# Editing a helical minibinder against Q56419

We begin with an 85-residue minibinder of three helices, modelled against the protein with UniProt accession Q56419.

Starting design: SPLSLELLKFLIEYLKEAIAEAKKALKEGDPEKLEEALKELERLAEGLFLVSLLAKGDPEALKKLAEEIEKLKEEIEKLKKELEK

Target: MEGRTLEEVQEEVFKRHGVLVPKKELEDLAKALEEAGLLLTEKVEARLKEEEEKLKRERPMRLAGLSYPEGEREARAFLEAFRASYPGEGEEARVLLMPHLEPSRVPEVYGAALAALEKTPPPERIYLVGVAHRPLKEKAAALPVPFQTPFGPALPDLPALQALDALLPFELFNTPLAFREEHSLELPLFFLKGRFPEARVLPLLVARRSPELGEALKVVLRDFPGLLVLAVDLSHVGPRFGDTPLTRTLAEEARRRDLGFLERLAEGEPEAALAFLGANPTRIDGVEVVASLLPLLRERKGKVLAHRLDLEAPTLSAVGAGTLVL

The binder's first helix lies along a nonpolar patch at target Leu29, Ala32 and Leu33. The end of its second helix rests on target Leu48, Pro135 and Leu177, while its third follows the target loop around His133 and reaches target Arg208 and Phe241. Every gain, loss or lack of change we discuss is a computed estimate, as is every structure, and none is measured.

Each design is made from, and compared with, the best so far, which we call the template. Edits are always to the binder.

## Against the target's loops

Our first design combines Pro2→Arg, Ala55→Tyr, Glu60→Leu and Lys63→Gln. In the template, Pro2 touches target Glu35, Ala55 makes a backbone hydrogen bond with target Arg134, Glu60 hydrogen-bonds to target His133 and His236, and Lys63 pairs with target Asp285. The modelled interaction gets far weaker, and the binder has no reliable placement. Losing the third helix's polar contacts is a plausible cause, but we cannot separate the edits.

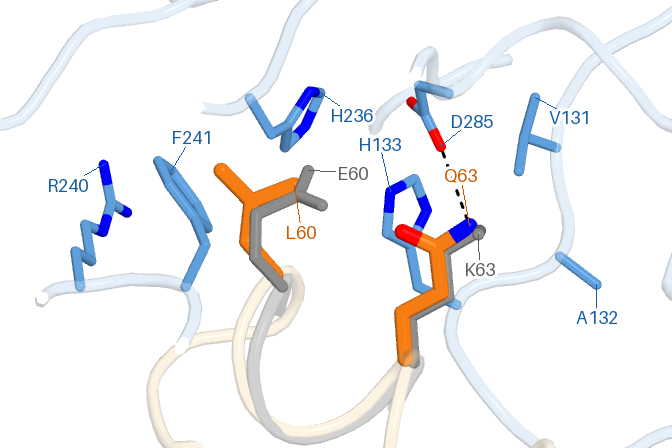
Glu60→Leu and Lys63→Gln, with old side chains in gray, new ones in orange, and target residues including His133, His236 and Asp285 in blue. Throughout, dashed lines are the polar contacts of just the one model drawn; the description keeps to bonds found in a majority of the models.

Next come Phe49→Leu, Leu53→Trp, Pro59→His and Leu62→Tyr. Phe49 covers target Pro135, Leu136 and Lys137, and Leu53 nestles against target Leu177 and Ala178. Pro59 meets target His133 and His183, while Leu62 only grazes target His133 and Arg134. This design is predicted to bind far worse. With its position uncertain, we can only suspect that the larger rings crowd a closely fitted region.

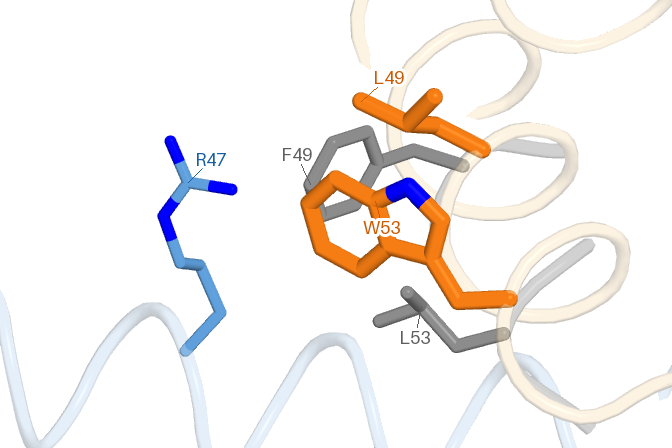
Leu53→Trp and Phe49→Leu with target Arg47, the old binder overlaid on the new pose.

## Along the target's helices

Now take Leu3→Glu, Ser4→Ala and Val51→Ala, at positions with no lasting target contact. Predicted binding is essentially unchanged, so we keep the starting template. The binder shifts and Ala51 meets target Leu38, while binder Leu50 leaves target Leu48, perhaps an even trade.

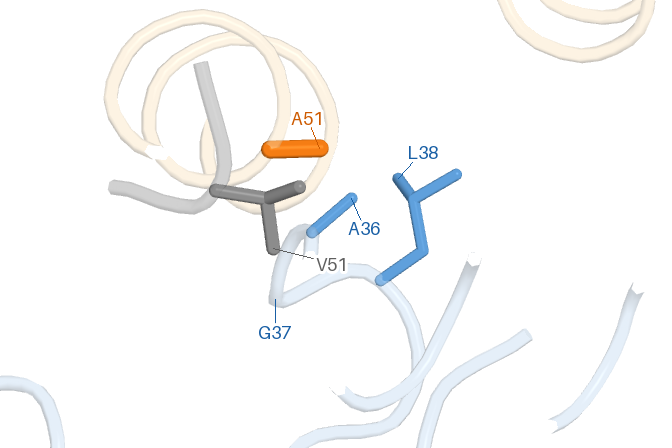
Val51→Ala beside target Ala36, Gly37 and Leu38.

The following design repeats Leu3→Glu and Val51→Ala alongside Ser4→Leu, Phe10→Glu and Leu44→Ala. Of the old residues, only Phe10 has a steady partner, target Leu29. The calculation slightly favors this set, and it becomes the template. In a shifted pose, Ala44 touches target Leu33, Ala51 touches target Leu40, and Glu3 makes a backbone hydrogen bond with target Gln10. Leu4 and Glu10 make only glancing contact. Smaller side chains on the second helix may let the binder settle differently, though no single edit can claim the gain.

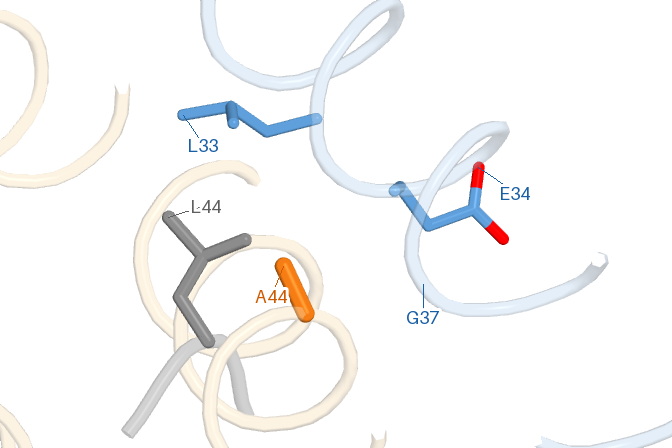
Leu44→Ala beside target Leu33, Glu34 and Gly37.

From here we try Leu4→Ala, Leu7→Ala and Ala44→Leu. Leu4 brushes target Leu6 and Gln10, Leu7 rests on target Gln10 and Val13, and Ala44 sits against target Leu33. These edits are predicted to weaken binding. Both new alanines reach target Glu7, and Leu44 still meets target Leu33, but binder Tyr14, Ala18 and Ala22 lose their contacts with target Leu33, Leu29 and Leu26. The first helix may be less well seated as a result.

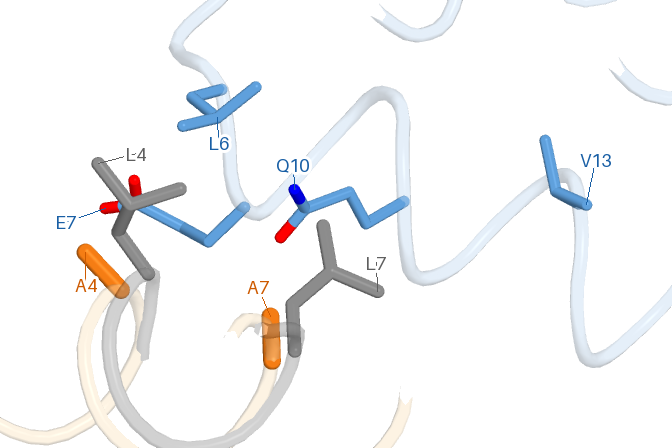
Leu7→Ala and Leu4→Ala near target Leu6, Glu7, Gln10 and Val13.

## Around target His133 and Pro135

Consider Phe49→Arg with Pro59→His. The phenylalanine lies across target Pro135 through Lys137, and the proline against target His133 and His183. The pair is strongly disfavored by the calculation, which finds no dependable arrangement for the complex. A flexible, charged arginine may be a poor substitute for a ring lying on proline, although the histidine could also be responsible.

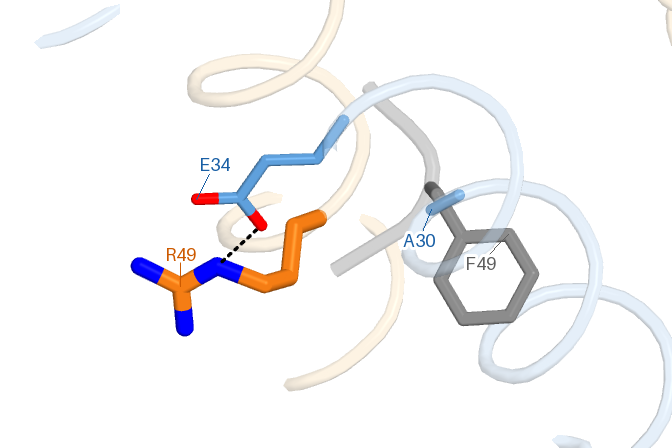
Phe49→Arg with target Ala30 and Glu34, the old binder overlaid on the new pose.

## The leucine-rich patch

Here the edits are Ala44→Leu and Ala51→Leu, where the alanines touch target Leu33 and Leu40, respectively. The modelled interaction gets weaker. Each leucine keeps the same partner, but the binder moves, and its Ala18, Ala22 and Ala37 lose contacts with target Leu29 or Leu26. Added bulk may prop the neighboring surfaces apart.

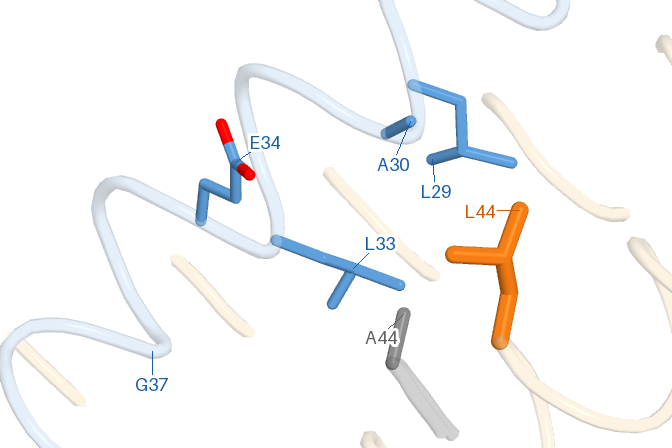
Ala44→Leu among target Leu29, Ala30, Leu33 and Glu34.

Suppose we make Ala44→Leu and Ala51→Leu together with Tyr14→Trp. The template's Tyr14 contacts target Val21, Leu29, Ala32 and Leu33. This design is predicted to bind about as well as the template, which stays. In another shifted pose, Trp14 meets target Val13, Leu29 and Leu33, Leu44 moves to target Ala30, and Leu51 reaches target Leu38 and Leu39. The tryptophan appears to offset the cost of the leucines, perhaps by supporting a pose with room for them.

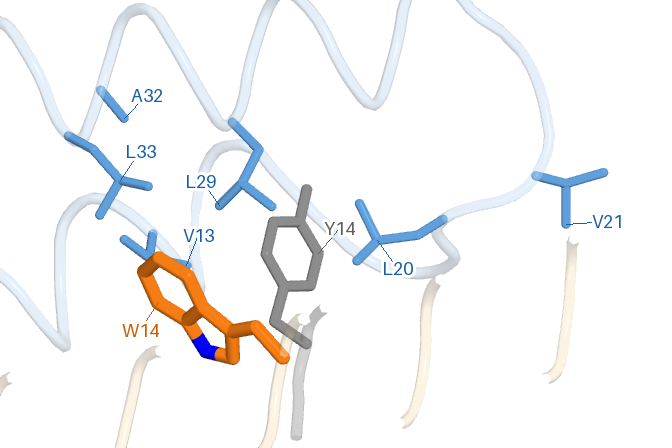
Tyr14→Trp among target Val13, Val21, Leu29 and Leu33.

## The face of the third helix

Our next design carries Glu67→Arg alone. The glutamate has no consistent partner on the target. This edit is predicted to strengthen binding, and we carry it into the template. Arg67 hydrogen-bonds to the backbone of target Ala132 and Arg134 and leans on target Ala207, while binder Leu53 recovers a backbone hydrogen bond with target Arg134. The likely explanation is that arginine has the reach and the donor groups to engage backbone carbonyls, which glutamate's carboxylate cannot do.

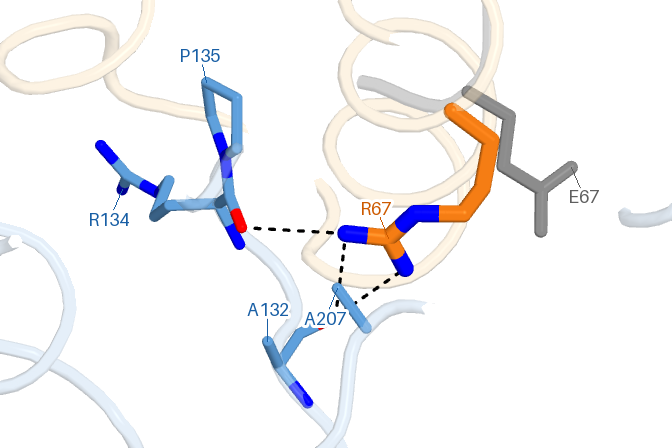
Glu67→Arg beside target Ala132, Arg134, Pro135 and Ala207.

## The first and second helices

We turn to Leu7→Phe, at a leucine now touching target Gln10 and Phe14. The calculation shows no real preference, and the leucine stays. Phe7 keeps the same partners, while binder Tyr14 exchanges its contact with target Leu33 for hydrogen bonds to the backbone of target Phe14 and His17. The ring seems to redistribute contacts without improving the overall fit.

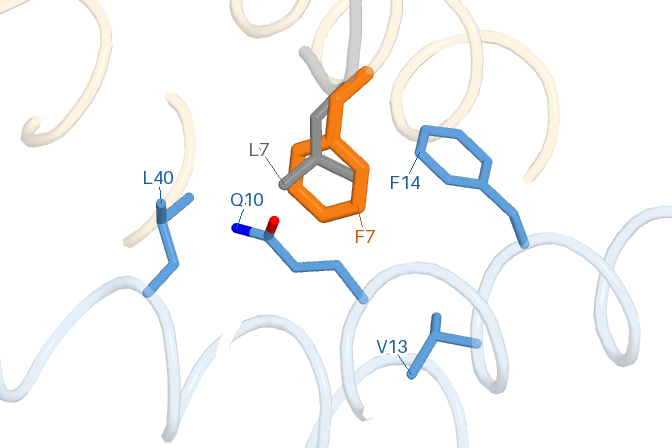
Leu7→Phe near target Gln10, Val13, Phe14 and Leu40.

Then we have Glu10→Leu, Leu11→Phe, Leu50→Lys and Ser52→Val. Glu10 lies against target Phe14, Leu11 skims target Leu33, Ala36 and Leu40, Leu50 touches target Leu48, and Ser52 engages target Arg134 and Pro135. Modelled binding holds level, leaving the template as it is. The binder shifts, Leu10 has no steady partner, and Phe11 meets target Leu29 and Leu33. Lys50 forms a salt bridge with target Glu45, and Val52 preserves the serine's contacts, presumably because that hydrogen bond uses the backbone. Contacts lost along the first helix may cancel the gains.

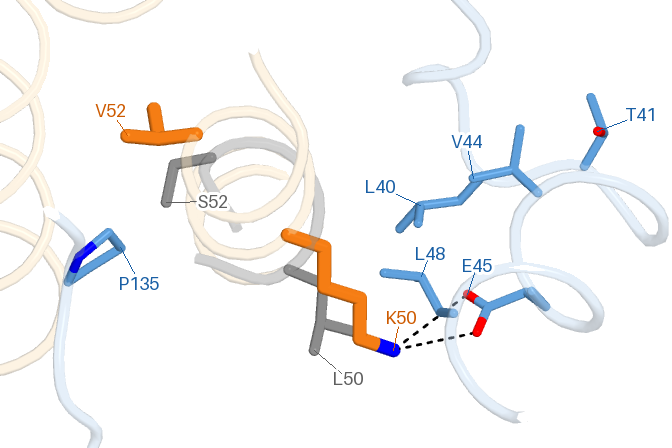
Leu50→Lys and Ser52→Val with target Leu40, Glu45, Leu48 and Pro135.

Another design joins Glu10→Leu and Leu50→Lys to Leu4→Ala and Ala22→Val. Glu10 and Leu50 again start on target Phe14 and Leu48, while Leu4 lightly touches target Leu6 and Gln10, and Ala22 grazes target Leu26. The combination is predicted to boost binding slightly and becomes our template. Ala4 and Val22 have no stable contacts, and Leu10 just reaches target Leu29, but the pose changes so that binder Leu7 settles on target Ala32 and Leu38. Lys50 lies along target Leu40 and Leu48 and pairs with target Glu45. Lysine's hydrocarbon stem and charged tip seem suited to this site, yet the previous design shows that the salt bridge does not guarantee a gain.

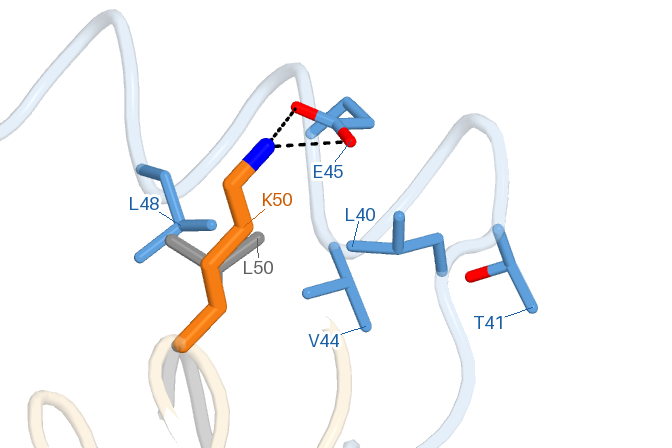
Leu50→Lys beside target Leu40, Val44, Glu45 and Leu48.

## Around target Arg134

Now look at Ala51→Ile, Leu53→Val and Arg67→Trp. Ala51 touches target Leu38. Leu53 fits against target Pro135, Leu177 and Ala178, with backbone hydrogen bonds to target Arg134 and Arg180, and Arg67 holds the backbone of target Ala132 and Arg134. The edits are predicted to diminish binding sharply. In the shifted complex, Ile51 adds contact with target Leu40, but Val53 loses the bond to target Arg134, and Trp67 merely brushes target Arg208. A loosened hold on that target loop probably explains much of the drop.

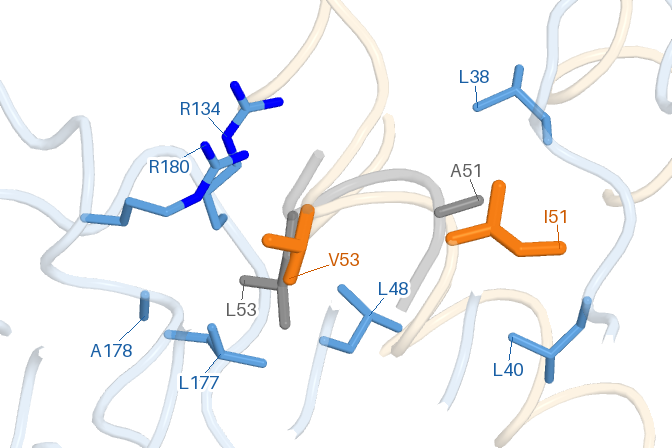
Leu53→Val and Ala51→Ile among target Leu38, Leu40, Arg134, Leu177 and Arg180.

We also try Arg43→Thr, Phe49→Asp and Lys64→Leu. Arg43 has no regular partner, Phe49 covers target Pro135 through Lys137 and Thr175, and Lys64 hydrogen-bonds to the backbone of target Phe241. This design is predicted to bind far worse and cannot be placed with confidence. Putting a charge where the ring lay could be costly, as could removing the lysine's hydrogen bond.

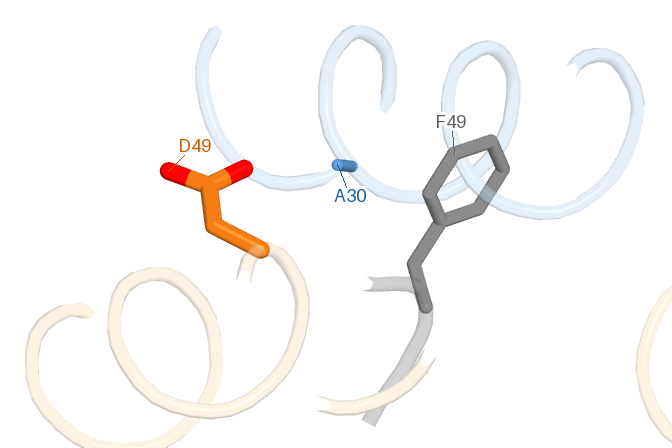
Phe49→Asp with target Ala30, the old binder overlaid on the new pose.

## The whole interface

The best design is our standing template, which has a confidently modelled interface and is predicted to bind far better than the start. It carries Leu3→Glu, Ser4→Ala, Phe10→Leu, Ala22→Val, Leu44→Ala, Leu50→Lys, Val51→Ala and Glu67→Arg.

Final design: SPEALELLKLLIEYLKEAIAEVKKALKEGDPEKLEEALKELERAAEGLFKASLLAKGDPEALKKLAREIEKLKEEIEKLKKELEK

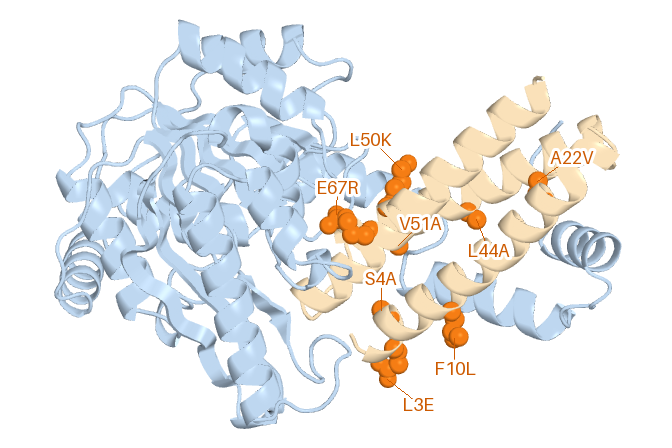
The final complex, with the target in pale blue, the binder in pale orange, and side chains that differ from the start as orange spheres.

So what does this target want? The predictions favor a binder that holds the target loop from Ala132 to Lys137. The clearest evidence is for arginine at binder position 67, donating hydrogen bonds to that backbone. They also favor keeping the binder's aromatic Phe49, nonpolar Leu53, compact Pro59 and charged Glu60, Lys63 and Lys64, though these are only ever edited in groups.

Against the target's leucine-rich surface, the preferences are milder: nonpolar side chains at binder positions 7 and 11, small ones at 44 and 51, and perhaps lysine at 50 to reach target Glu45. The predictions discourage enlarging 44 and 51 together without a compensating edit, and they weigh most heavily against combinations that replace Phe49 or strip away the third helix's hydrogen bonds.